# A nanobody against a dinitrogenase iron-molybdenum cofactor biosynthesis domain

The surface this nanobody covers consists of a helix, a neighbouring strand and a stretch near the end of the target chain. The target is a dinitrogenase iron-molybdenum cofactor biosynthesis domain-containing protein from Piscirickettsiaceae.

Target sequence: MKIAFSSPNGKTLAGHAGKCPGFVVMEVKEGDVTSSLRVKLAKDQVFSQLAGPLSALPEHPLQGIDKLVTKGCGEGLVRRLASDGIEVIVTDVDTPEAFMETLTKV

Starting nanobody: EVKLVESGGGLVQPGGSLRLSCAASGRIFSIDNMGWYRQTPGKQRDLVAGIFSSGSTNYGDSVKGRFTISRDNTKNTVYLQMNSLKPEDTAVYYCAALARGESDPALRQYWGQGTQVTVSS

Predicted structure:
Amino acid sequence: MKIAFSSPNGKTLAGHAGKCPGFVVMEVKEGDVTSSLRVKLAKDQVFSQLAGPLSALPEHPLQGIDKLVTKGCGEGLVRRLASDGIEVIVTDVDTPEAFMETLTKV
Amino acid sequence: EVKLVESGGGLVQPGGSLRLSCAASGRIFSIDNMGWYRQTPGKQRDLVAGIFSSGSTNYGDSVKGRFTISRDNTKNTVYLQMNSLKPEDTAVYYCAALARGESDPALRQYWGQGTQVTVSS
Repeated sequence: MKIAFSSPNGKTLAGHAGKCPGFVVMEVKEGDVTSSLRVKLAKDQVFSQLAGPLSALPEHPLQGIDKLVTKGCGEGLVRRLASDGIEVIVTDVDTPEAFMETLTKV
Repeated sequence: EVKLVESGGGLVQPGGSLRLSCAASGRIFSIDNMGWYRQTPGKQRDLVAGIFSSGSTNYGDSVKGRFTISRDNTKNTVYLQMNSLKPEDTAVYYCAALARGESDPALRQYWGQGTQVTVSS
């Protein structure tokens, strides 16, 4: 399972996922984080600038994510990502690591 | 909208026990998990204990073996039994839930207002 966190600084969660230029992407296997990478988006790759669904953009750096965790996300983007099978989770937890303690349970 | 209300905090001596309760109410579509976090001034909230809809549980390392989370699904309520309390357990304890409200397309993290637990002689 791949989880993207809105995090321009790579350390803390941020809001406004539609305009967010930077993410932390974690791979999770059997409740354990197996990798964690910082991912930066080009200006034309930011969600608000996409002309179509993420699933149609195989070279997009966030292709293949299952969940998006953010402090804020517009309803339109939530719905578009849901249509691609991507679940949006809105939280005010401070870091990706702190959030993973709530989702990595057996 | 989902609301969480905590109760059961207070002042207790080292080695004592407390039981916290948290009830979820409102227009709830589903609850994925509920749990307890704690926070001291100037620090981030730390996971204390969580329970998933499956019944699976998770504990912070510093409380494992001393604290027990349980759930009453008929009331959307979780309990935290805190035994062998230490001064370092002193914090504001927040109930939390990852839930979907009716007509809401996103899962959201909801928080209670917090209840103070003070362990001091």

Numbering is sequential along each chain and follows no antibody scheme. At the start, the binder's CDR3 loop rests on the helix at target Glu75, Val78 and Arg79, and pairs with the strand at target Val88 and Val90. Its CDR2 loop reaches target Leu103 and Lys105, while its framework meets target Asp92 and Thr102.

All structures and outcomes here are computed predictions, untested by experiment. Every replacement is in the binder, and each mutant is compared with the parent sequence, meaning the best design up to that point.

## CDR3 beside the target helix

Does leucine in place of Pro105 improve the binder's predicted affinity?

Result: No, predicted affinity drops. Proline lies against target Glu75, Val78 and Arg79, whereas the mutant cannot be placed reliably on the target. Proline restricts the backbone and may help shape the loop in this sequence, but there are no new contacts to confirm that.

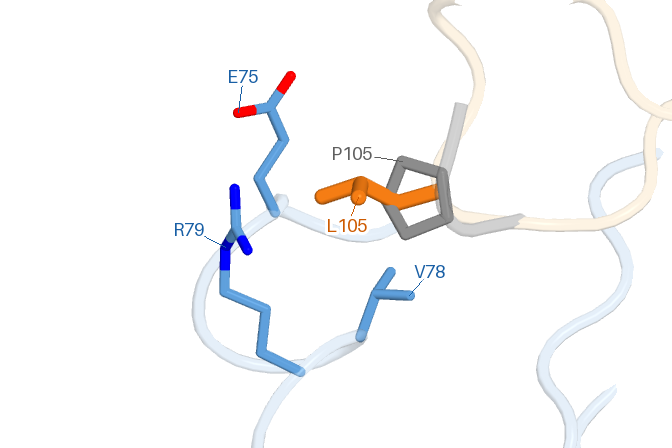
Leucine (orange) in place of Pro105 (gray), with target Glu75, Val78 and Arg79 (blue). Throughout, dashed lines are the polar contacts of just the one model drawn; the text goes by what most predictions agree on, which may be fewer bonds.

Would threonine in place of Ala106 hurt the binder's modelled grip?

Result: Yes, it is predicted to weaken binding. Alanine only grazes target Val78, Val88 and Val90, and with threonine no dependable binding position emerges. A branched, polar side chain may fit poorly among these valines.

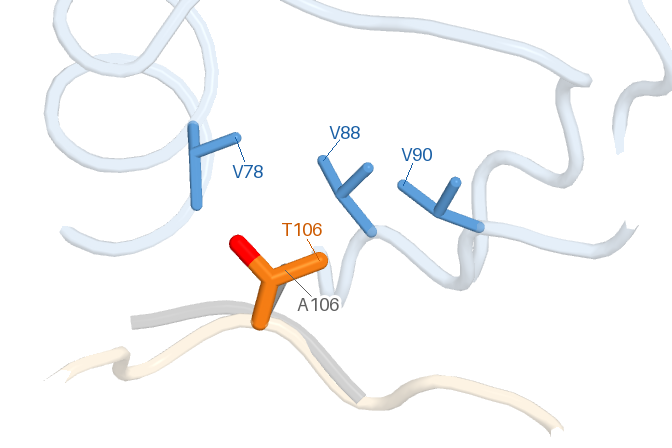
Threonine in place of Ala106, with target Val78, Val88 and Val90.

## The charged edges of the site

Is the mutant with aspartate in place of Ser54 expected to gain or lose affinity?

Result: It gains predicted affinity and becomes the parent sequence. The CDR2 serine has no lasting contact with the target, while aspartate forms a salt bridge with target Lys105. Pairing these opposite charges is the likely benefit.

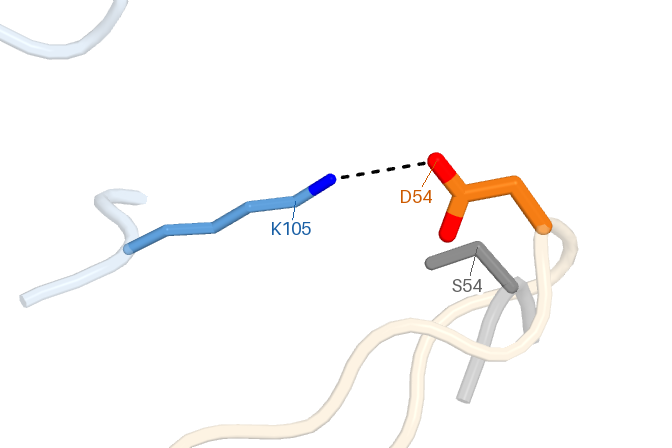
Aspartate in place of Ser54, with target Lys105.

With lysine in place of Arg100, is predicted binding better or worse than that of the parent sequence?

Result: Much worse; predicted binding falls sharply. This CDR3 arginine forms a salt bridge with target Glu87, and the mutant has no trustworthy placement. Lysine is also positive, so charge alone cannot explain the loss.

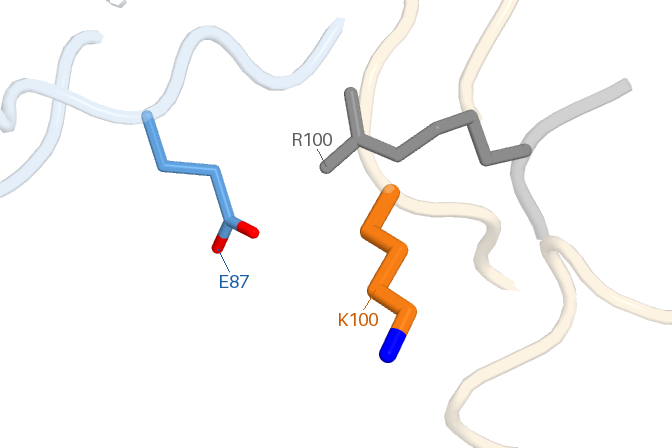
Lysine in place of Arg100, overlaid on the parent's pose, with target Glu87.

Does predicted affinity improve with lysine in place of Arg100, aspartate in place of Ser103 and glutamine in place of Pro105?

Result: No, predicted affinity drops. The salt bridge to target Glu87 disappears, as does position 103's faint contact with target Glu75 and Arg79. Glutamine keeps only target Val78 of proline's partners, although binder Ala106 gains contact with target Val88. Reduced contact with the helix may matter, but no replacement can be singled out.

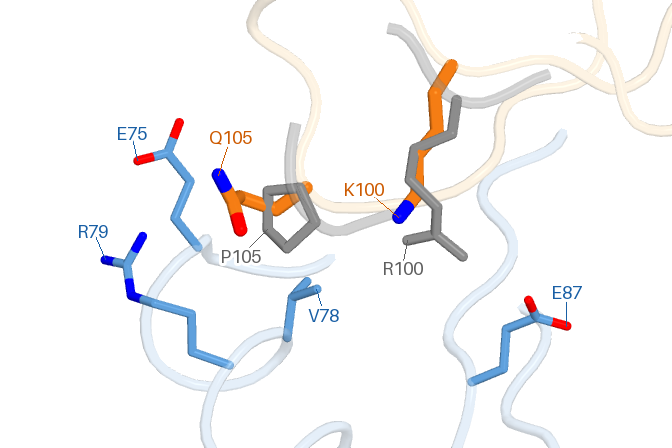
Glutamine in place of Pro105 and lysine in place of Arg100, with target Glu75, Val78, Arg79 and Glu87.

Would glutamine in place of Asn33, aspartate in place of Asn58 and alanine in place of Pro105 hurt the modelled grip?

Result: Yes, binding is expected to weaken. Position 33 in CDR1 still only brushes the target, position 58 has no stable contact before or after, and alanine loses proline's contact with target Arg79. Binder Tyr37 and Gln109 gain hydrogen bonds to target Thr102, but binder Arg100 and Trp111 lose their links to target Glu87 and Asp92, respectively. These mixed changes point to no single cause.

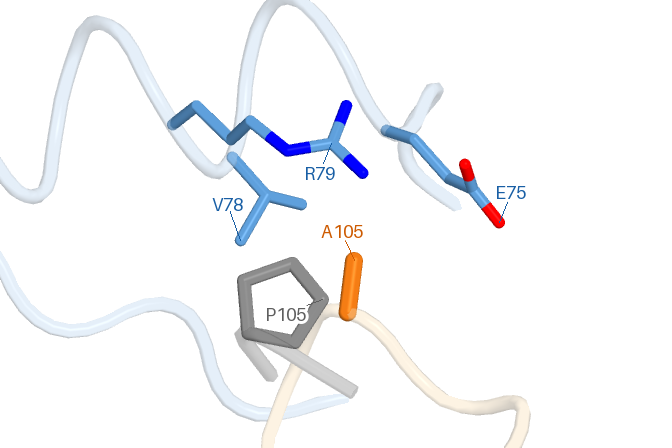
Alanine in place of Pro105, with target Glu75, Val78 and Arg79.

## CDR3 along the target strand

Does the mutant with methionine in place of Arg108 gain or lose predicted affinity?

Result: It loses a great deal of predicted affinity. Arginine rests against target Val90, and the mutant's position on the target is uncertain. Methionine could in principle supply similar nonpolar contact, so arginine's charge or polar tip may matter in a way the contacts do not show.

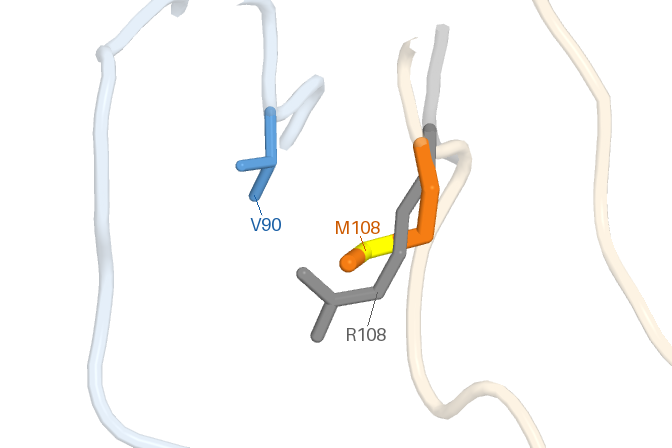
Methionine in place of Arg108, with target Val90.

Is the nanobody expected to bind better or worse with glutamine in place of Ala106?

Result: Far worse, by prediction. In the parent sequence, alanine's methyl group sits against target Val78, while glutamine yields no convincing complex. A long polar side chain probably lacks room where the target's helix meets its strand.

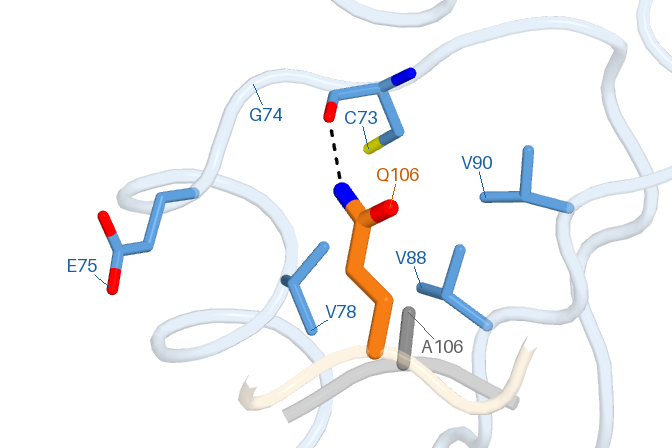
Glutamine in place of Ala106, with target Cys73, Gly74, Glu75, Val78, Val88 and Val90.

Does valine in place of Ala106 improve predicted affinity?

Result: No, predicted affinity drops steeply. Alanine's fit against target Val78 gives way to an unresolved binding position. Valine is nonpolar yet loses out, as threonine and glutamine do, which suggests that size is the main limit here.

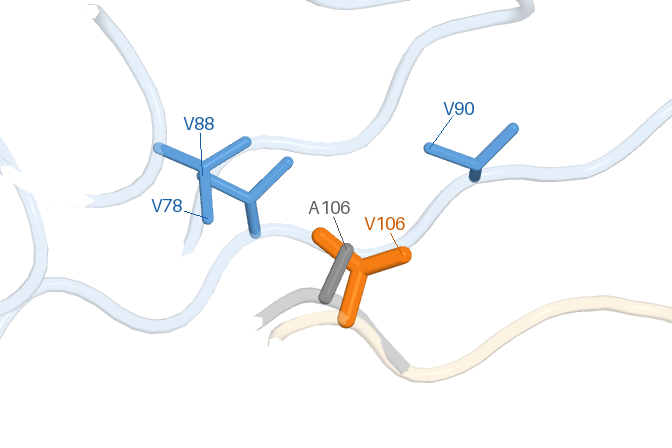
Valine in place of Ala106, with target Val78, Val88 and Val90.

Would leucine in place of Gln109 loosen the modelled hold on the target?

Result: Yes, predicted binding weakens. The backbone hydrogen bond with target Val90 survives, but glutamine's contact with target Thr91 is lost. The side chain therefore seems to contribute, with a longer, polar one better suited to this end of the strand.

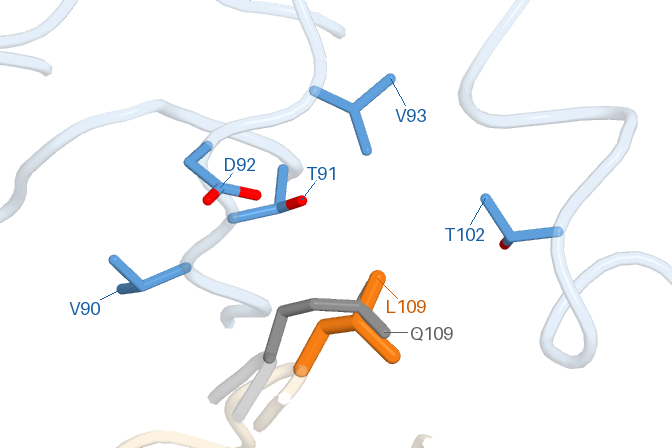
Leucine in place of Gln109, with target Val90, Thr91, Asp92, Val93 and Thr102.

Is affinity predicted to rise or fall with tyrosine in place of Leu107?

Result: It is predicted to fall a long way. Leucine lies against target Glu87 and Ile89 while its backbone makes hydrogen bonds with target Val88 and Val90. The mutant cannot be positioned with confidence, perhaps because the bulky ring disturbs this pairing of backbones.

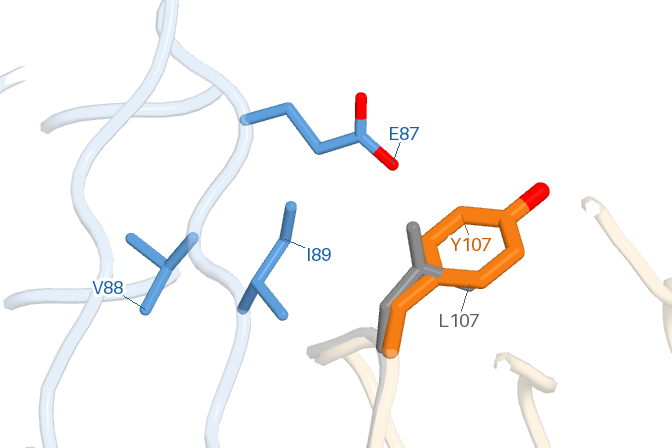
Tyrosine in place of Leu107, with target Glu87, Val88 and Ile89.

## Target Glu87 and the surrounding contacts

Is the mutant with tyrosine in place of Arg100 expected to bind better or worse than the parent sequence?

Result: Neither; predicted binding is about the same, and the parent sequence stays. A hydrogen bond to target Glu87 replaces the salt bridge. Binder Leu47 gains contact with target Glu101, and binder Ser103 forms hydrogen bonds to target Glu75 and Arg79 as binder Pro105 loses touch with both. Gains and losses may cancel, and the salt bridge appears dispensable.

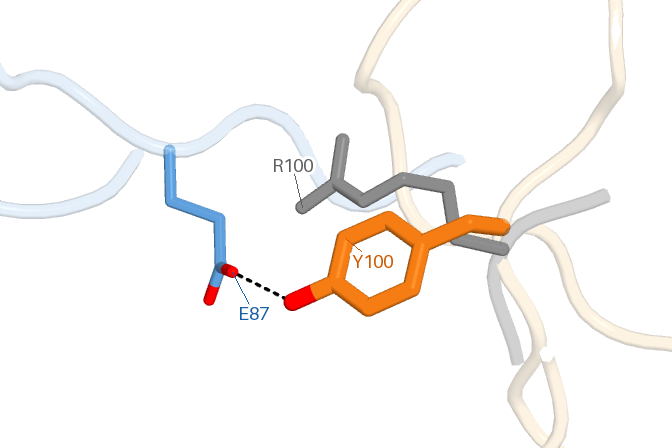
Tyrosine in place of Arg100, with target Glu87.

Do valine in place of Asn58, lysine in place of Arg100 and aspartate in place of Ala106 improve predicted affinity?

Result: No, predicted affinity drops greatly. In the parent sequence, Asn58 has no stable partner, Arg100 pairs with target Glu87 and Ala106 touches target Val78. The mutant gives no reliable complex. Lysine at 100 and larger residues at 106 are each unfavorable alone, so either change could be responsible.

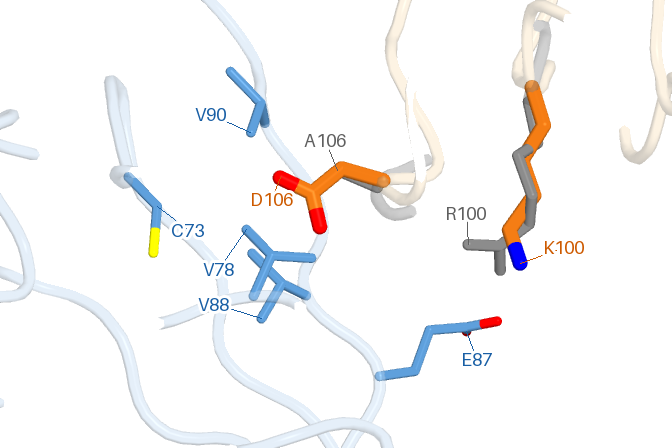
Aspartate in place of Ala106 and lysine in place of Arg100, overlaid on the parent's pose, with target Val78, Glu87, Val88 and Val90.

Would glutamate in place of Asn33, valine in place of Phe52 and asparagine in place of Leu107 hurt the modelled grip?

Result: Yes, predicted binding weakens severely. In the parent sequence, Asn33 skims target Leu103, Phe52 covers target Leu103 and Lys105, and Leu107 lies along the strand. The mutant finds no settled position. Giving up two large nonpolar side chains is a plausible cause, though the three effects cannot be separated.

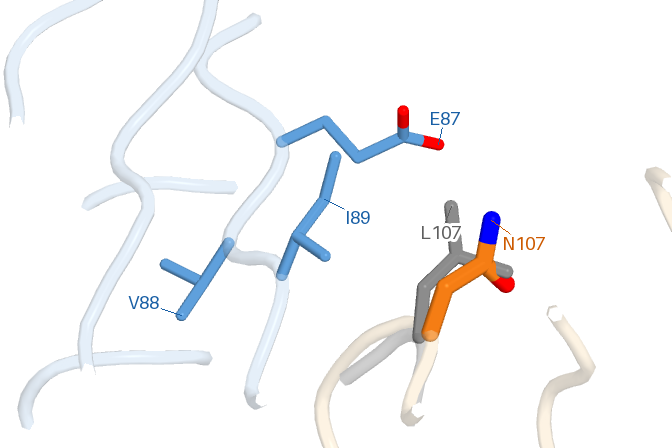
Asparagine in place of Leu107, overlaid on the parent's pose, with target Glu87, Val88 and Ile89.

## The helix contact and the neighbouring loops

With Asp54 now in the parent sequence, does leucine in place of Pro105 raise or lower predicted affinity?

Result: It lowers predicted affinity. Leucine meets target Glu75, Val78 and Arg79 just as proline does, and binder Ala106 gains contact with target Val88, but binder Arg100 loses its salt bridge to target Glu87. The loop seems to shift, although the contacts do not clearly explain the cost.

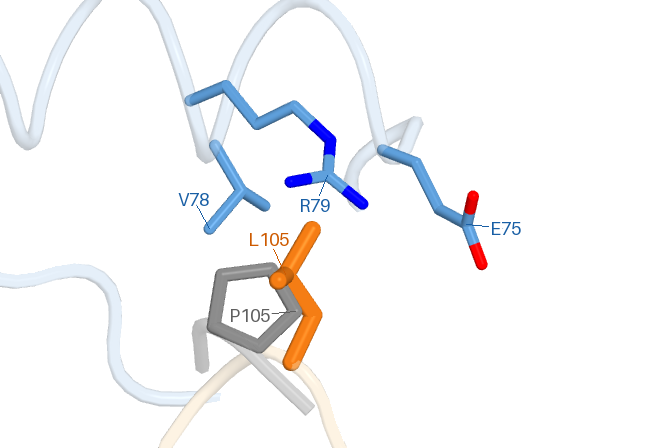
Leucine in place of Pro105, with target Glu75, Val78 and Arg79.

Is predicted binding better or worse with tryptophan in place of Asn58, tyrosine in place of Pro105 and methionine in place of Leu107?

Result: Predicted binding is much worse. Asn58 has no firm contact to lose, but Pro105 sits on the target helix and Leu107 on the strand. Altering both may unseat CDR3, though the mutant's placement is too uncertain to tell.

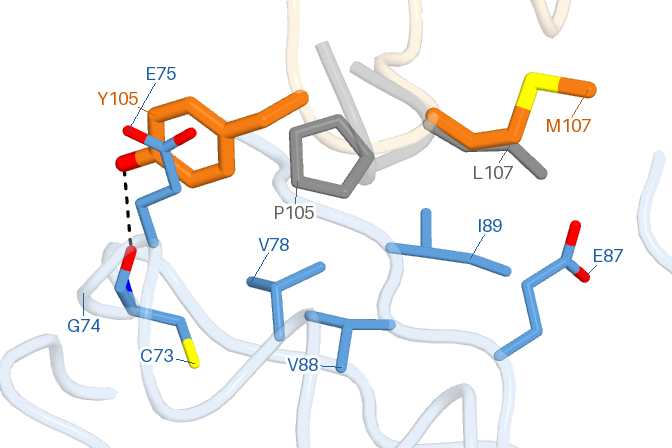
Tyrosine in place of Pro105 and methionine in place of Leu107, with target Glu75, Val78, Glu87, Val88 and Ile89.

Do arginine in place of Asn58, leucine in place of Ala99 and leucine in place of Pro105 improve predicted affinity?

Result: Yes, predicted affinity improves, and all three enter the parent sequence. Arginine makes a new contact with target Leu103, position 99 still has no stable partner, and Leu105 keeps proline's helix contacts. Binder Ala106 gains target Val88, and binder Gln109 gains contact with target Phe99 and a hydrogen bond to target Thr102. The salt bridge to target Glu87 and the hydrogen bond to target Asp92 are lost. Since Leu105 alone is unfavorable, the benefit presumably requires one or both of its companions.

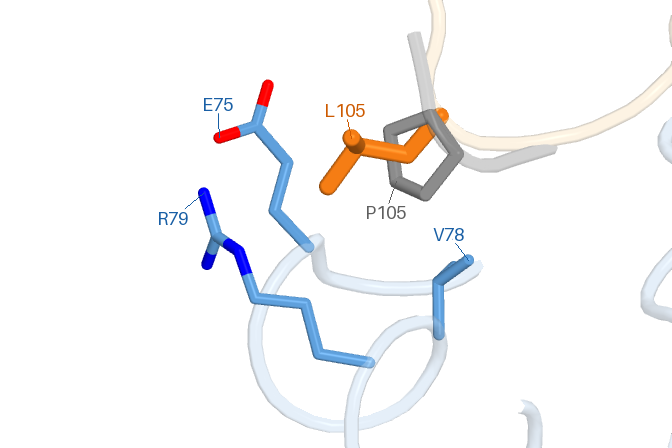
Leucine in place of Pro105, with target Glu75, Val78 and Arg79.

Would leucine in place of Gly101 hurt the binder's modelled grip?

Result: No, it is predicted to improve it, and the replacement is kept. Neither residue touches the target consistently, and binder Leu105 loses contact with target Glu75, so the contacts do not explain the gain. Replacing a flexible glycine might steady CDR3.

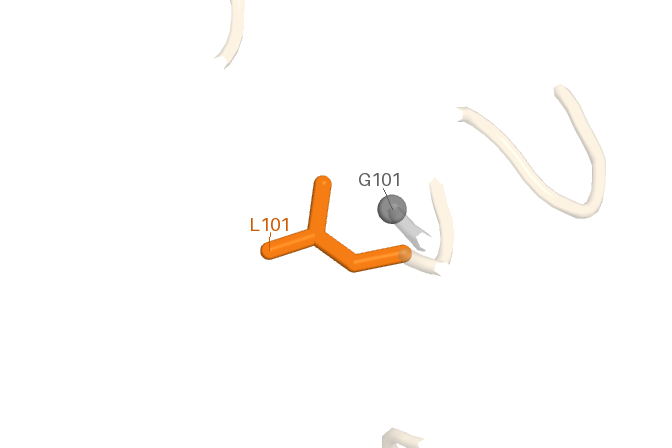
Leucine in place of Gly101, with no target residue near enough to be drawn.

## The whole interface

The best design carries Asp54, Arg58, Leu99, Leu101 and Leu105. It is predicted to bind far better than the starting nanobody, and its interface is modelled with confidence.

Final sequence: EVKLVESGGGLVQPGGSLRLSCAASGRIFSIDNMGWYRQTPGKQRDLVAGIFSDGSTRYGDSVKGRFTISRDNTKNTVYLQMNSLKPEDTAVYYCAALLRLESDLALRQYWGQGTQVTVSS

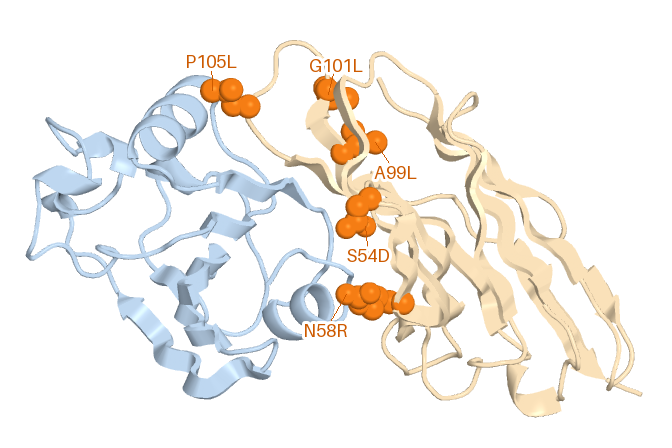
The final complex, with the target in pale blue, the binder in pale orange and side chains that differ from the start as orange spheres.

The predictions favor a CDR3 whose residues 106 to 109 lie closely along the target strand. Position 106 needs a small side chain, with alanine fitting against target Val78 and Val88. Binder Leu107 combines nonpolar contact on target Ile89 with backbone hydrogen bonds, and binder Arg108 covers target Val90. Binder Gln109 continues the backbone pairing and adds hydrogen bonds to target Thr91 and Thr102.

Near the end of the target chain, the favored design surrounds target Leu103 with binder Asn33, Leu47, Phe52 and Arg58, and sets the aromatic framework residues Tyr37 and Trp111 against target Thr102. A negative charge near target Lys105 also appears useful: binder Asp54 forms that salt bridge when introduced, although binder Asp32 makes it in the final complex.

The predictions argue against enlarging binder Ala106, and against lysine at 100, tyrosine at 107, methionine at 108 or leucine at 109. They tolerate tyrosine at 100 and favor leucine over glycine at 101. At 105 they prefer proline to leucine when nothing else changes, with leucine coming out ahead only in the company of Arg58 and Leu99.